User: The target is the endosomal/vacuolar adapter protein YPT35 from Saccharomycetales.

Target sequence: MPITDPNHTHTNQNISQLEILAPVPITLNDNVSDGQDIFSDSSNPVWCISCYIGEPTIIQGANGGKYALWTIEFETTRRTKFKIRKRFNDFIELRGKLLKYQRETVIPELPPKTMIFQDRFNVTFLQKRRKALEYWISSVVLNPVLGGKEEVKRFVLDGWNP

Starting binder: MSVEEIEKKIVEFFRKAAKSKLKLRIIIYEYKSGGYLMVLSLIDKNEKIVEEEKLNLTEEEKEQALEILYEILLGPTSPGEGVEVELFFEELKN

Co-folded model of the target and the binder:
Amino acid sequence: MPITDPNHTHTNQNISQLEILAPVPITLNDNVSDGQDIFSDSSNPVWCISCYIGEPTIIQGANGGKYALWTIEFETTRRTKFKIRKRFNDFIELRGKLLKYQRETVIPELPPKTMIFQDRFNVTFLQKRRKALEYWISSVVLNPVLGGKEEVKRFVLDGWNP
Amino acid sequence: MSVEEIEKKIVEFFRKAAKSKLKLRIIIYEYKSGGYLMVLSLIDKNEKIVEEEKLNLTEEEKEQALEILYEILLGPTSPGEGVEVELFFEELKN
């Protein structure tokens, strides 16, 4: 009985039972001791409580090429919401940097690259990719092993995409 | 401009956004010739700019600004709770 992952099924009546929507807020701030969640951790605490990717913006590049620019919205534990923009290659680059942690946690797969002759701007393709990228980045930033890593912080705040 | 001046301006805008429940938009433009322009805008519910500051930054100063934003957005402390932020990067044709 492989109940694989109903968390992302909408038929679950039960969208409210998704693991993303059932965060462990008690874990983030249980007992709210000042020394526990601020300066006692070795690097960076979990900062994200949710993340979404909206419709892509299609950019006509200077060399005539087109690419999708994905807007990612995060909500932080401080209730700040912020948006950044990334290309698919930025996700590939981040995943490559995270592979060194694969002994500590699972690093999810990204959707496959498209070949140059495929129609990567088809509406159905873009919607499928949006969902896959949203799942992927959520799995990274909400994972307590990965979300506070320096590589993730650079991805989130280094918005420059050549 | 010094790191302290950059931090003071960013923190000031975060505090104003939180106090007045305004959206904070930060757009970093890269000049074609090199260098950066950081535009801090407080935006009301009607998408009108209420207050705006423009800072010309070297590459080093831009990296310092990003470090400050990293501490504010992803760190354990914040100058203001619940701020809506947009952080975008654009190329500026000059």
């Amino acid at each position: 009985m492989p109940i694989t992952d109903p968390n992302h099924t909408h038929t679950n009546q039960n969208i409210s039972q998704l693991e993303i929507l059932a965060p462990v807020p008690i874990t983030l701030n249980d007992n709210v001791s000042d020394g526990q969640d601020i300066f006692s951790d070795s690097s960076n605490p979990v900062w994200c409580i949710s993340c979404y990717i909206g419709e892509p913006t299609i950019i006509q590049g200077a060399n005539g090429g087109k690419y999708a620019l994905w807007t990612i919205e995060f909500e932080t534990t401080r209730r700040t919401k912020f948006k950044i923009r990334k290309r698919f290659n930025d996700f590939i680059e981040l995943r490559g940097k995270l592979l060194k942690y694969q002994r500590e946690t699972v690093i999810p797969e990204l959707p496959p690259k498209t070949m140059i002759f495929q129609d990567r701007f088809n509406v159905t393709f873009l919607q499928k990719r949006r969902k896959a990228l949203e799942y992927w980045i959520s799995s990274v930033v909400l994972n307590p092993v990965l979300g506070g890593k320096e590589e993730v912080k650079r991805f989130v705040l280094d918005g420059w995409n050549p | 401009m010094s790191v302290e001046e950059i931090e003071k301006k960013i923190v000031e805008f975060f505090r104003k956004a939180a106090k007045s429940k305004l959206k904070l938009r930060i757009i970093i433009y890269e000049y074609k010739s090199g260098g950066y322009l950081m535009v801090l805008s407080l935006i009301d519910k009607n998408e009108k700019i209420v207050e705006e500051e423009k800072l010309n930054l070297t590459e080093e100063e831009k990296e310092q600004a990003l470090e400050i934003l990293y501490e504010i957005l992803l760190g354990p402390t914040s100058p203001g709770e619940g701020v809506e932020v947009e952080l975008f990067f654009e190329e500026l044709k000059n």

All structures and outcomes here are computed predictions, not measurements.

Does the binder's E67D variant gain or lose affinity?

Reply: Neither, by prediction, so the starting design remains the baseline. Shortening this helix 2 side chain removes its salt bridge to target R154, and binder G82 loses a backbone hydrogen bond to target R78. Neither link appears essential.

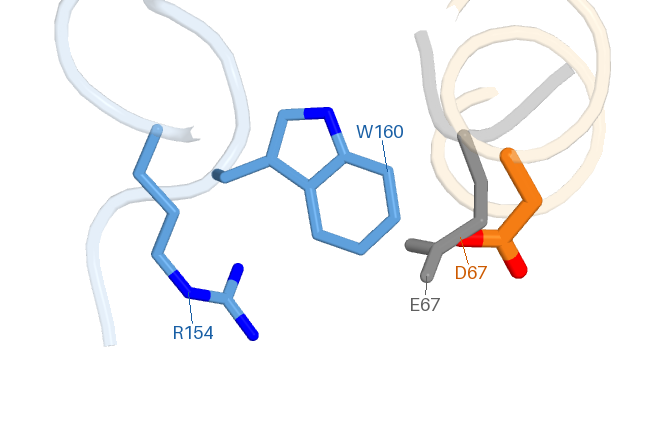
E67D near target R154 and W160, with the old side chain gray, the new one orange and target residues blue. Each close-up shows one of several predicted models, with close polar atoms joined by dashes; the text follows the consensus of the predictions, so the two can differ.

User: Should Y70S be considered a gain-of-binding variant?

Reply: Yes, it is predicted to gain binding and becomes the baseline. On binder helix 2, Y70 hydrogen-bonds to target K153 and rests against K153 and L157. Serine keeps only the L157 contact. Binder E67 and E86 lose their salt bridges, but binder L87 now reaches target L157, so removing the bulky ring may let strand 4 settle closer.

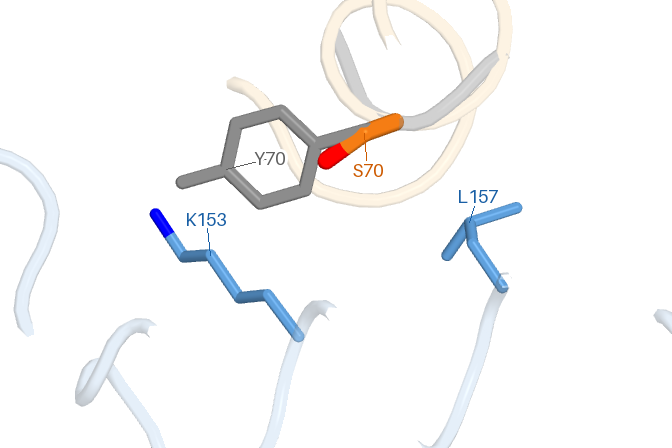
Y70S beside target K153 and L157, with the old binder overlaid on the new pose.

User: Is F89Q predicted to be the better binder?

Reply: No, it is predicted comparable, and the baseline stays. On binder strand 4, F89 lies across target L157 through W160. Glutamine covers only G159 and W160 but hydrogen-bonds to their backbone, which may offset the lost packing.

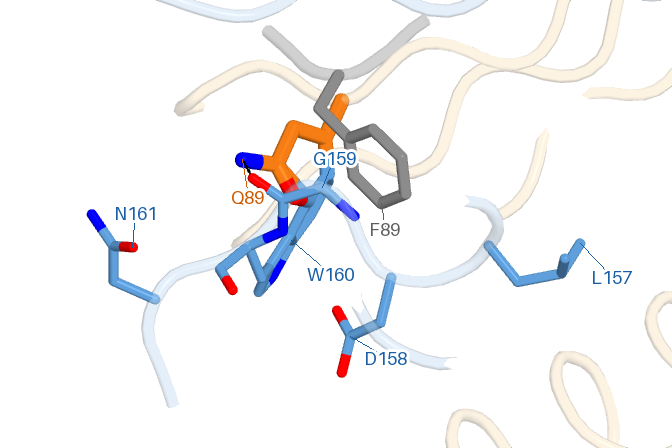
F89Q beside target L157, D158, G159 and W160.

User: Is L73Q/F88L expected to keep, gain or lose binding?

Reply: It is expected to lose a great deal and is dropped. In the baseline, binder L73 on helix 2 meets target F82, while binder F88 on strand 4 covers target K83, I84 and R85. The variant cannot be placed reliably, so its contacts are unknown, and either mutation could be responsible.

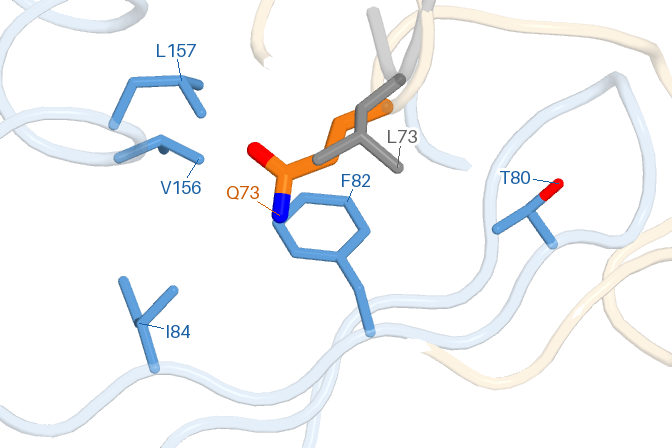
L73Q overlaid on the earlier design's pose, near target F82, I84 and L157.

User: Does P76G/E86D leave binding intact?

Reply: Yes, and predicted binding improves, making this the baseline. Binder loop residue P76 only grazes target R78, whereas glycine hydrogen-bonds to it through the backbone. Binder G80 gains a backbone hydrogen bond to target T80, though binder S78 leaves target R78. On strand 4, the shorter D86 mostly withdraws from target K83. A more flexible loop may help, but the mutations' effects cannot be separated.

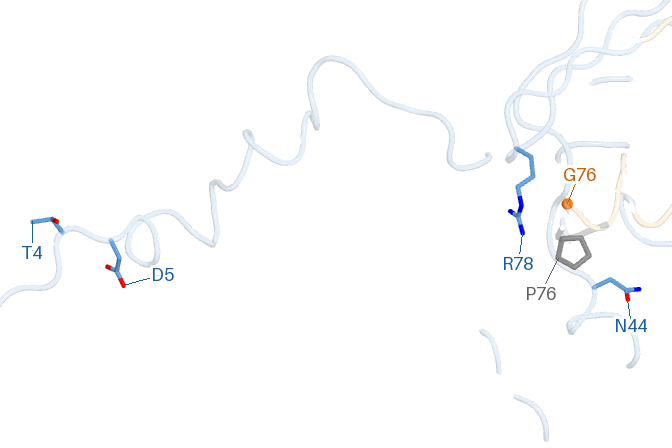
P76G near target T4, D5, N44 and R78.

User: Does L66M improve recognition of the target?

Reply: No, modelled recognition is about the same, so leucine stays. On binder helix 2, L66 skims target L157 and D158, and methionine sits more fully against L157. Binder E81 also meets target R78, but binder K23 nears the like-charged target K83, perhaps cancelling any benefit.

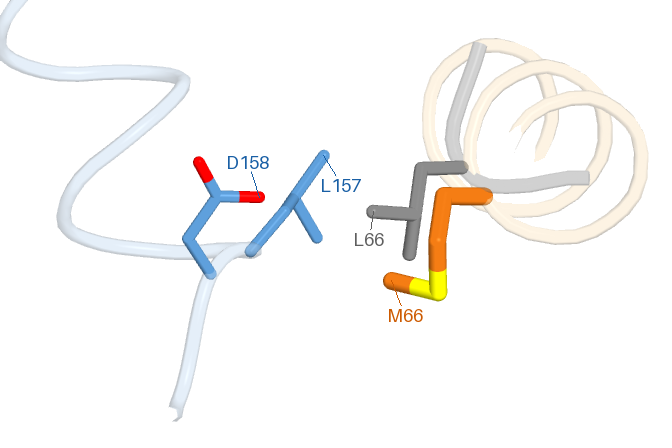
L66M beside target L157 and D158.

User: Does L73Y/E84Q gain or lose affinity against the baseline?

Reply: Predicted affinity falls sharply, and the variant is discarded. Binder L73 leans on target F82 in the baseline, while binder E84 on strand 4 hardly reaches target K81 and K83. Tyrosine may be too bulky, but with two mutations and no dependable bound arrangement, that is conjecture.

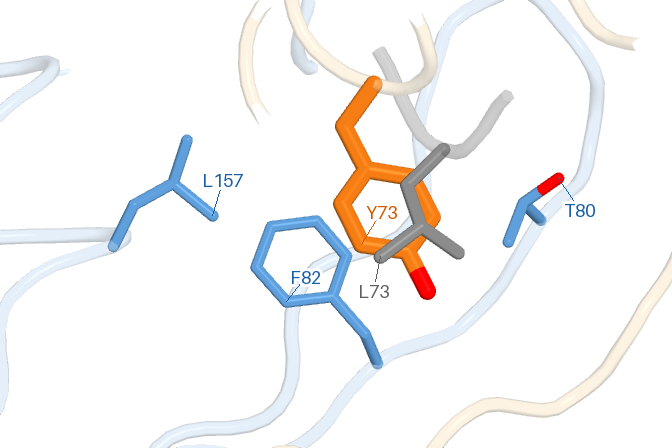
L73Y near target T80, F82 and L157.

User: Does S70Y/D86E count as a gain of binding?

Reply: No, restoring these starting residues is predicted to lose binding, so the baseline holds. Binder Y70 again presses on target K153 and L157, and salt bridges return from binder E86 to target K83 and from binder E67 to target R154. However, binder L74 and L87 both lose target L157, suggesting that this hydrophobic packing outweighs the charge pairs.

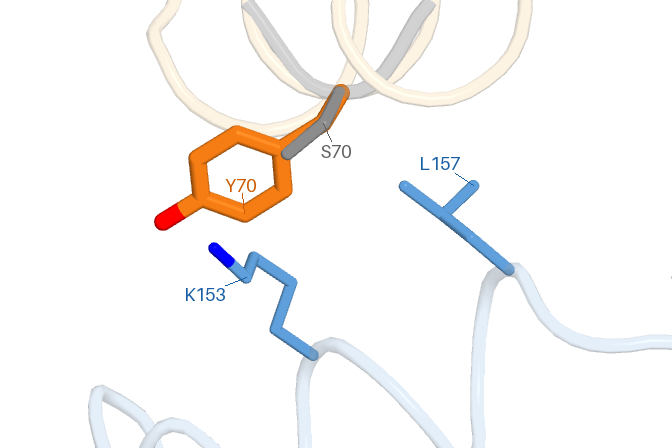
S70Y beside target K153 and L157, with the old binder overlaid on the new pose.

User: Is L73M predicted to bind better?

Reply: No, it is predicted worse, and leucine stays. Methionine keeps the contact with target F82 and adds L157, while binder E63 approaches the like-charged target D158. That repulsion, or the cost of ordering a flexible side chain, might outweigh the extra contact.

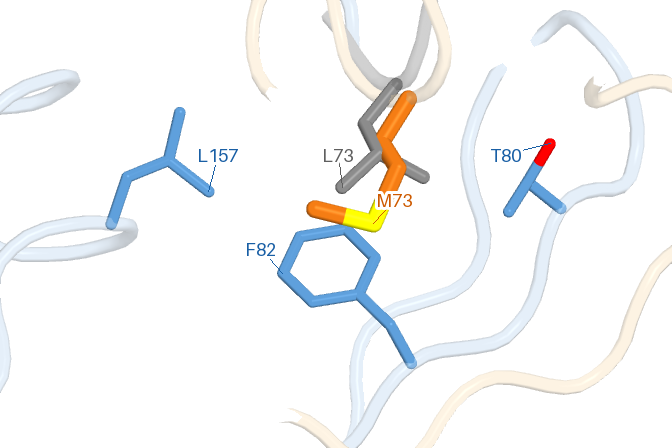
L73M near target T80, F82 and L157.

User: Should L74Q/G80S keep, gain or lose binding?

Reply: It is expected to keep it, leaving the baseline unchanged. On binder helix 2, L74 nestles among target W47, F82, K153 and L157. Glutamine gives up F82 but hydrogen-bonds to the K153 backbone. In the binder loop, S80 retains glycine's backbone bond to target T80 and adds packing and another hydrogen bond. The gains and losses may balance.

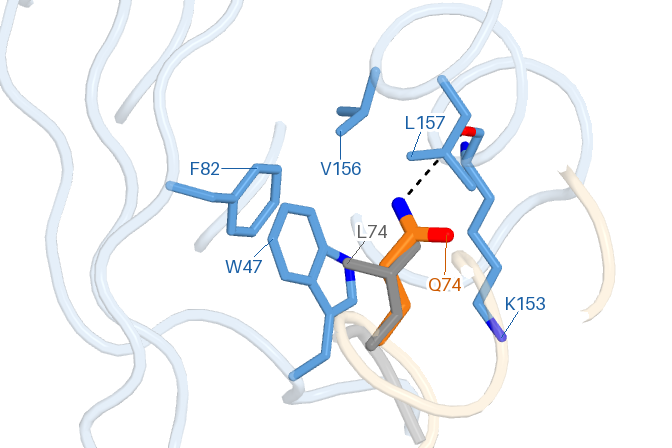
L74Q among target W47, F82, K153 and L157.

User: Does E81I/F88N leave binding intact?

Reply: No, it impairs predicted binding and is not kept. Binder loop position 81 stays peripheral with either residue. Binder N88 holds target R85 but loses the ring's contacts with K83 and I84, and binder L87 leaves target L157. Binder D86 and L87 gain polar links to target R85, apparently too little to compensate.

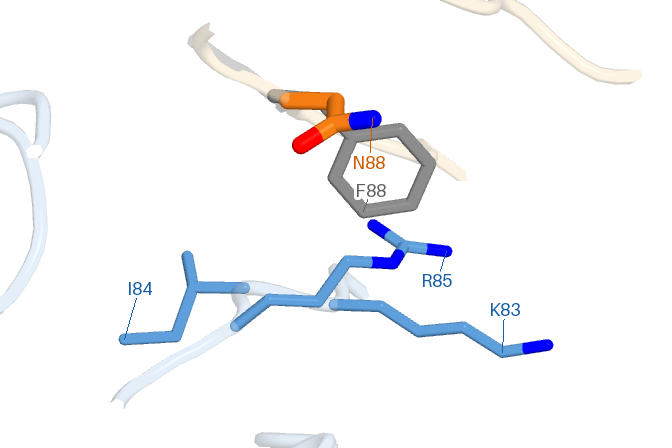
F88N beside target K83, I84 and R85.

User: Does D86E/F88I confer improved recognition?

Reply: No, computed recognition becomes far worse, so the baseline stands. Binder position 86 only brushes target K83 either way, while I88 has no lasting contact where phenylalanine spans three target residues. Hydrophobicity alone may not replace a broad, flat ring, although D86E could contribute.

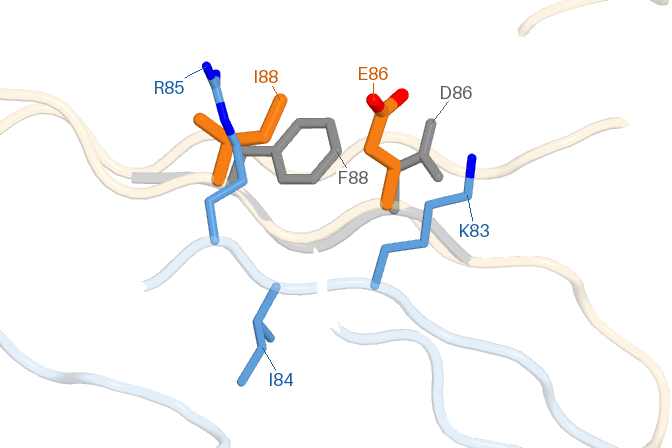
D86E/F88I beside target K83, I84 and R85.

User: Does D86Q/F88Q lose or gain affinity?

Reply: It loses heavily in the prediction and is set aside. Binder Q86 remains at the fringe of target K83, and binder Q88 merely grazes target R85. Binder G80 also loses its bond to target T80. Despite new packing elsewhere, the missing ring is again a plausible cause.

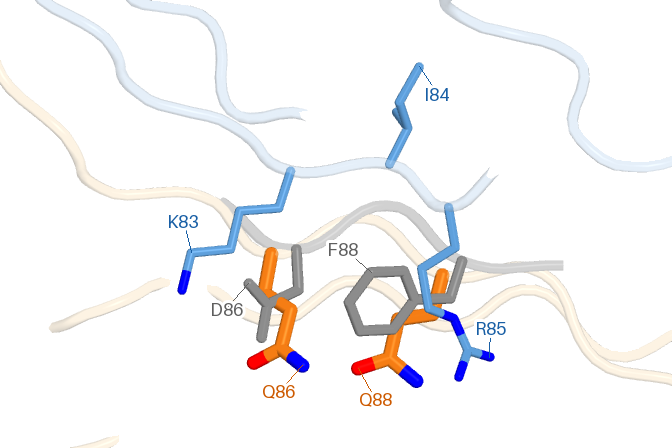
D86Q/F88Q beside target K83, I84 and R85.

User: Is D86E/E91D a gain-of-binding variant?

Reply: No, predicted binding drops, and neither mutation is kept. Binder E86 lies against target K83 more fully than aspartate does, while position 91 on strand 4 makes no stable contact before or after. These contacts do not explain the loss.

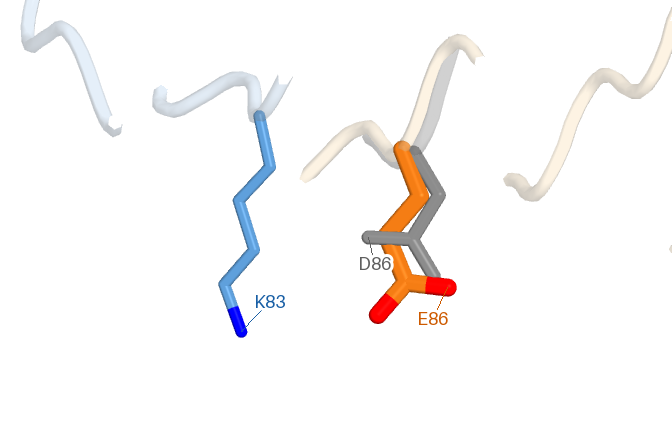
D86E beside target K83.

User: Is E30K/L66R predicted to be the better binder?

Reply: Yes, it is predicted better and becomes the baseline. On binder strand 1, K30 rests on target W160, where the baseline's E30 has no persistent contact. Binder R66 replaces a marginal leucine, forming a salt bridge to target E150 and lying along R154, L157 and D158, despite R154's like charge. Binder I28 also reaches target W160, and binder K62 pairs with target D158. Long, positive side chains seem to suit this partly acidic region, though neither mutation can be credited alone.

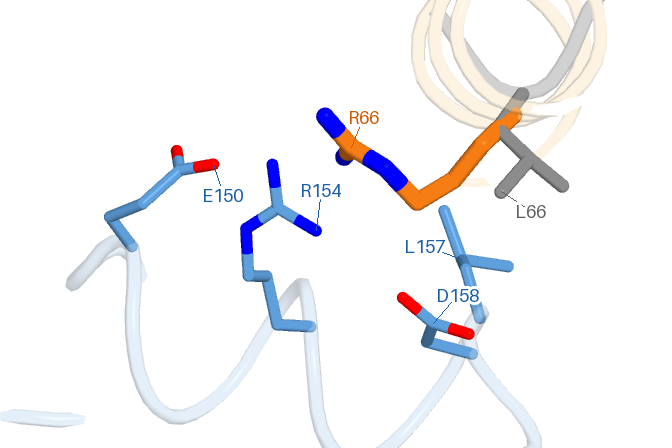
L66R among target E150, R154, L157 and D158.

User: Which design is best overall, and what does this target want?

Reply: The best is E30K/L66R/Y70S/P76G/E86D, predicted to bind far better than the start, with a confidently modelled interface.

Final binder: MSVEEIEKKIVEFFRKAAKSKLKLRIIIYKYKSGGYLMVLSLIDKNEKIVEEEKLNLTEEEKEQAREILSEILLGGTSPGEGVEVDLFFEELKN

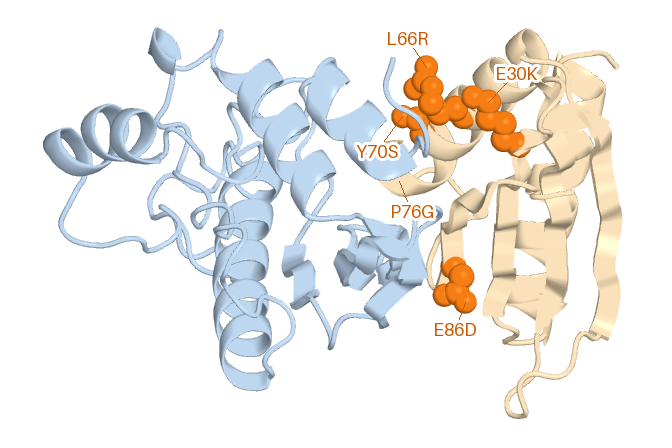
The final complex, with the target pale blue, the binder pale orange and side chains that differ from the start as orange spheres.

The predictions favor a binder whose V83, V85 and L87 pair backbone to backbone with target K81 and K83, surrounded by hydrophobic packing. They prefer leucine at binder 73 against target F82, and phenylalanine at binder 88 across target K83 to R85. Binder L74 and F89 also make broad contacts, but tolerate glutamines that add hydrogen bonds, L74Q being seen only alongside G80S.

Around that core, they favor a small serine at binder 70, glycine at 76 together with aspartate at 86, and long, positive side chains at 30 and 66, reaching target W160 and E150. They argue against replacing binder L73 or F88, although F88 changes only alongside other mutations, and against trading leucine packing on target L157 for extra salt bridges.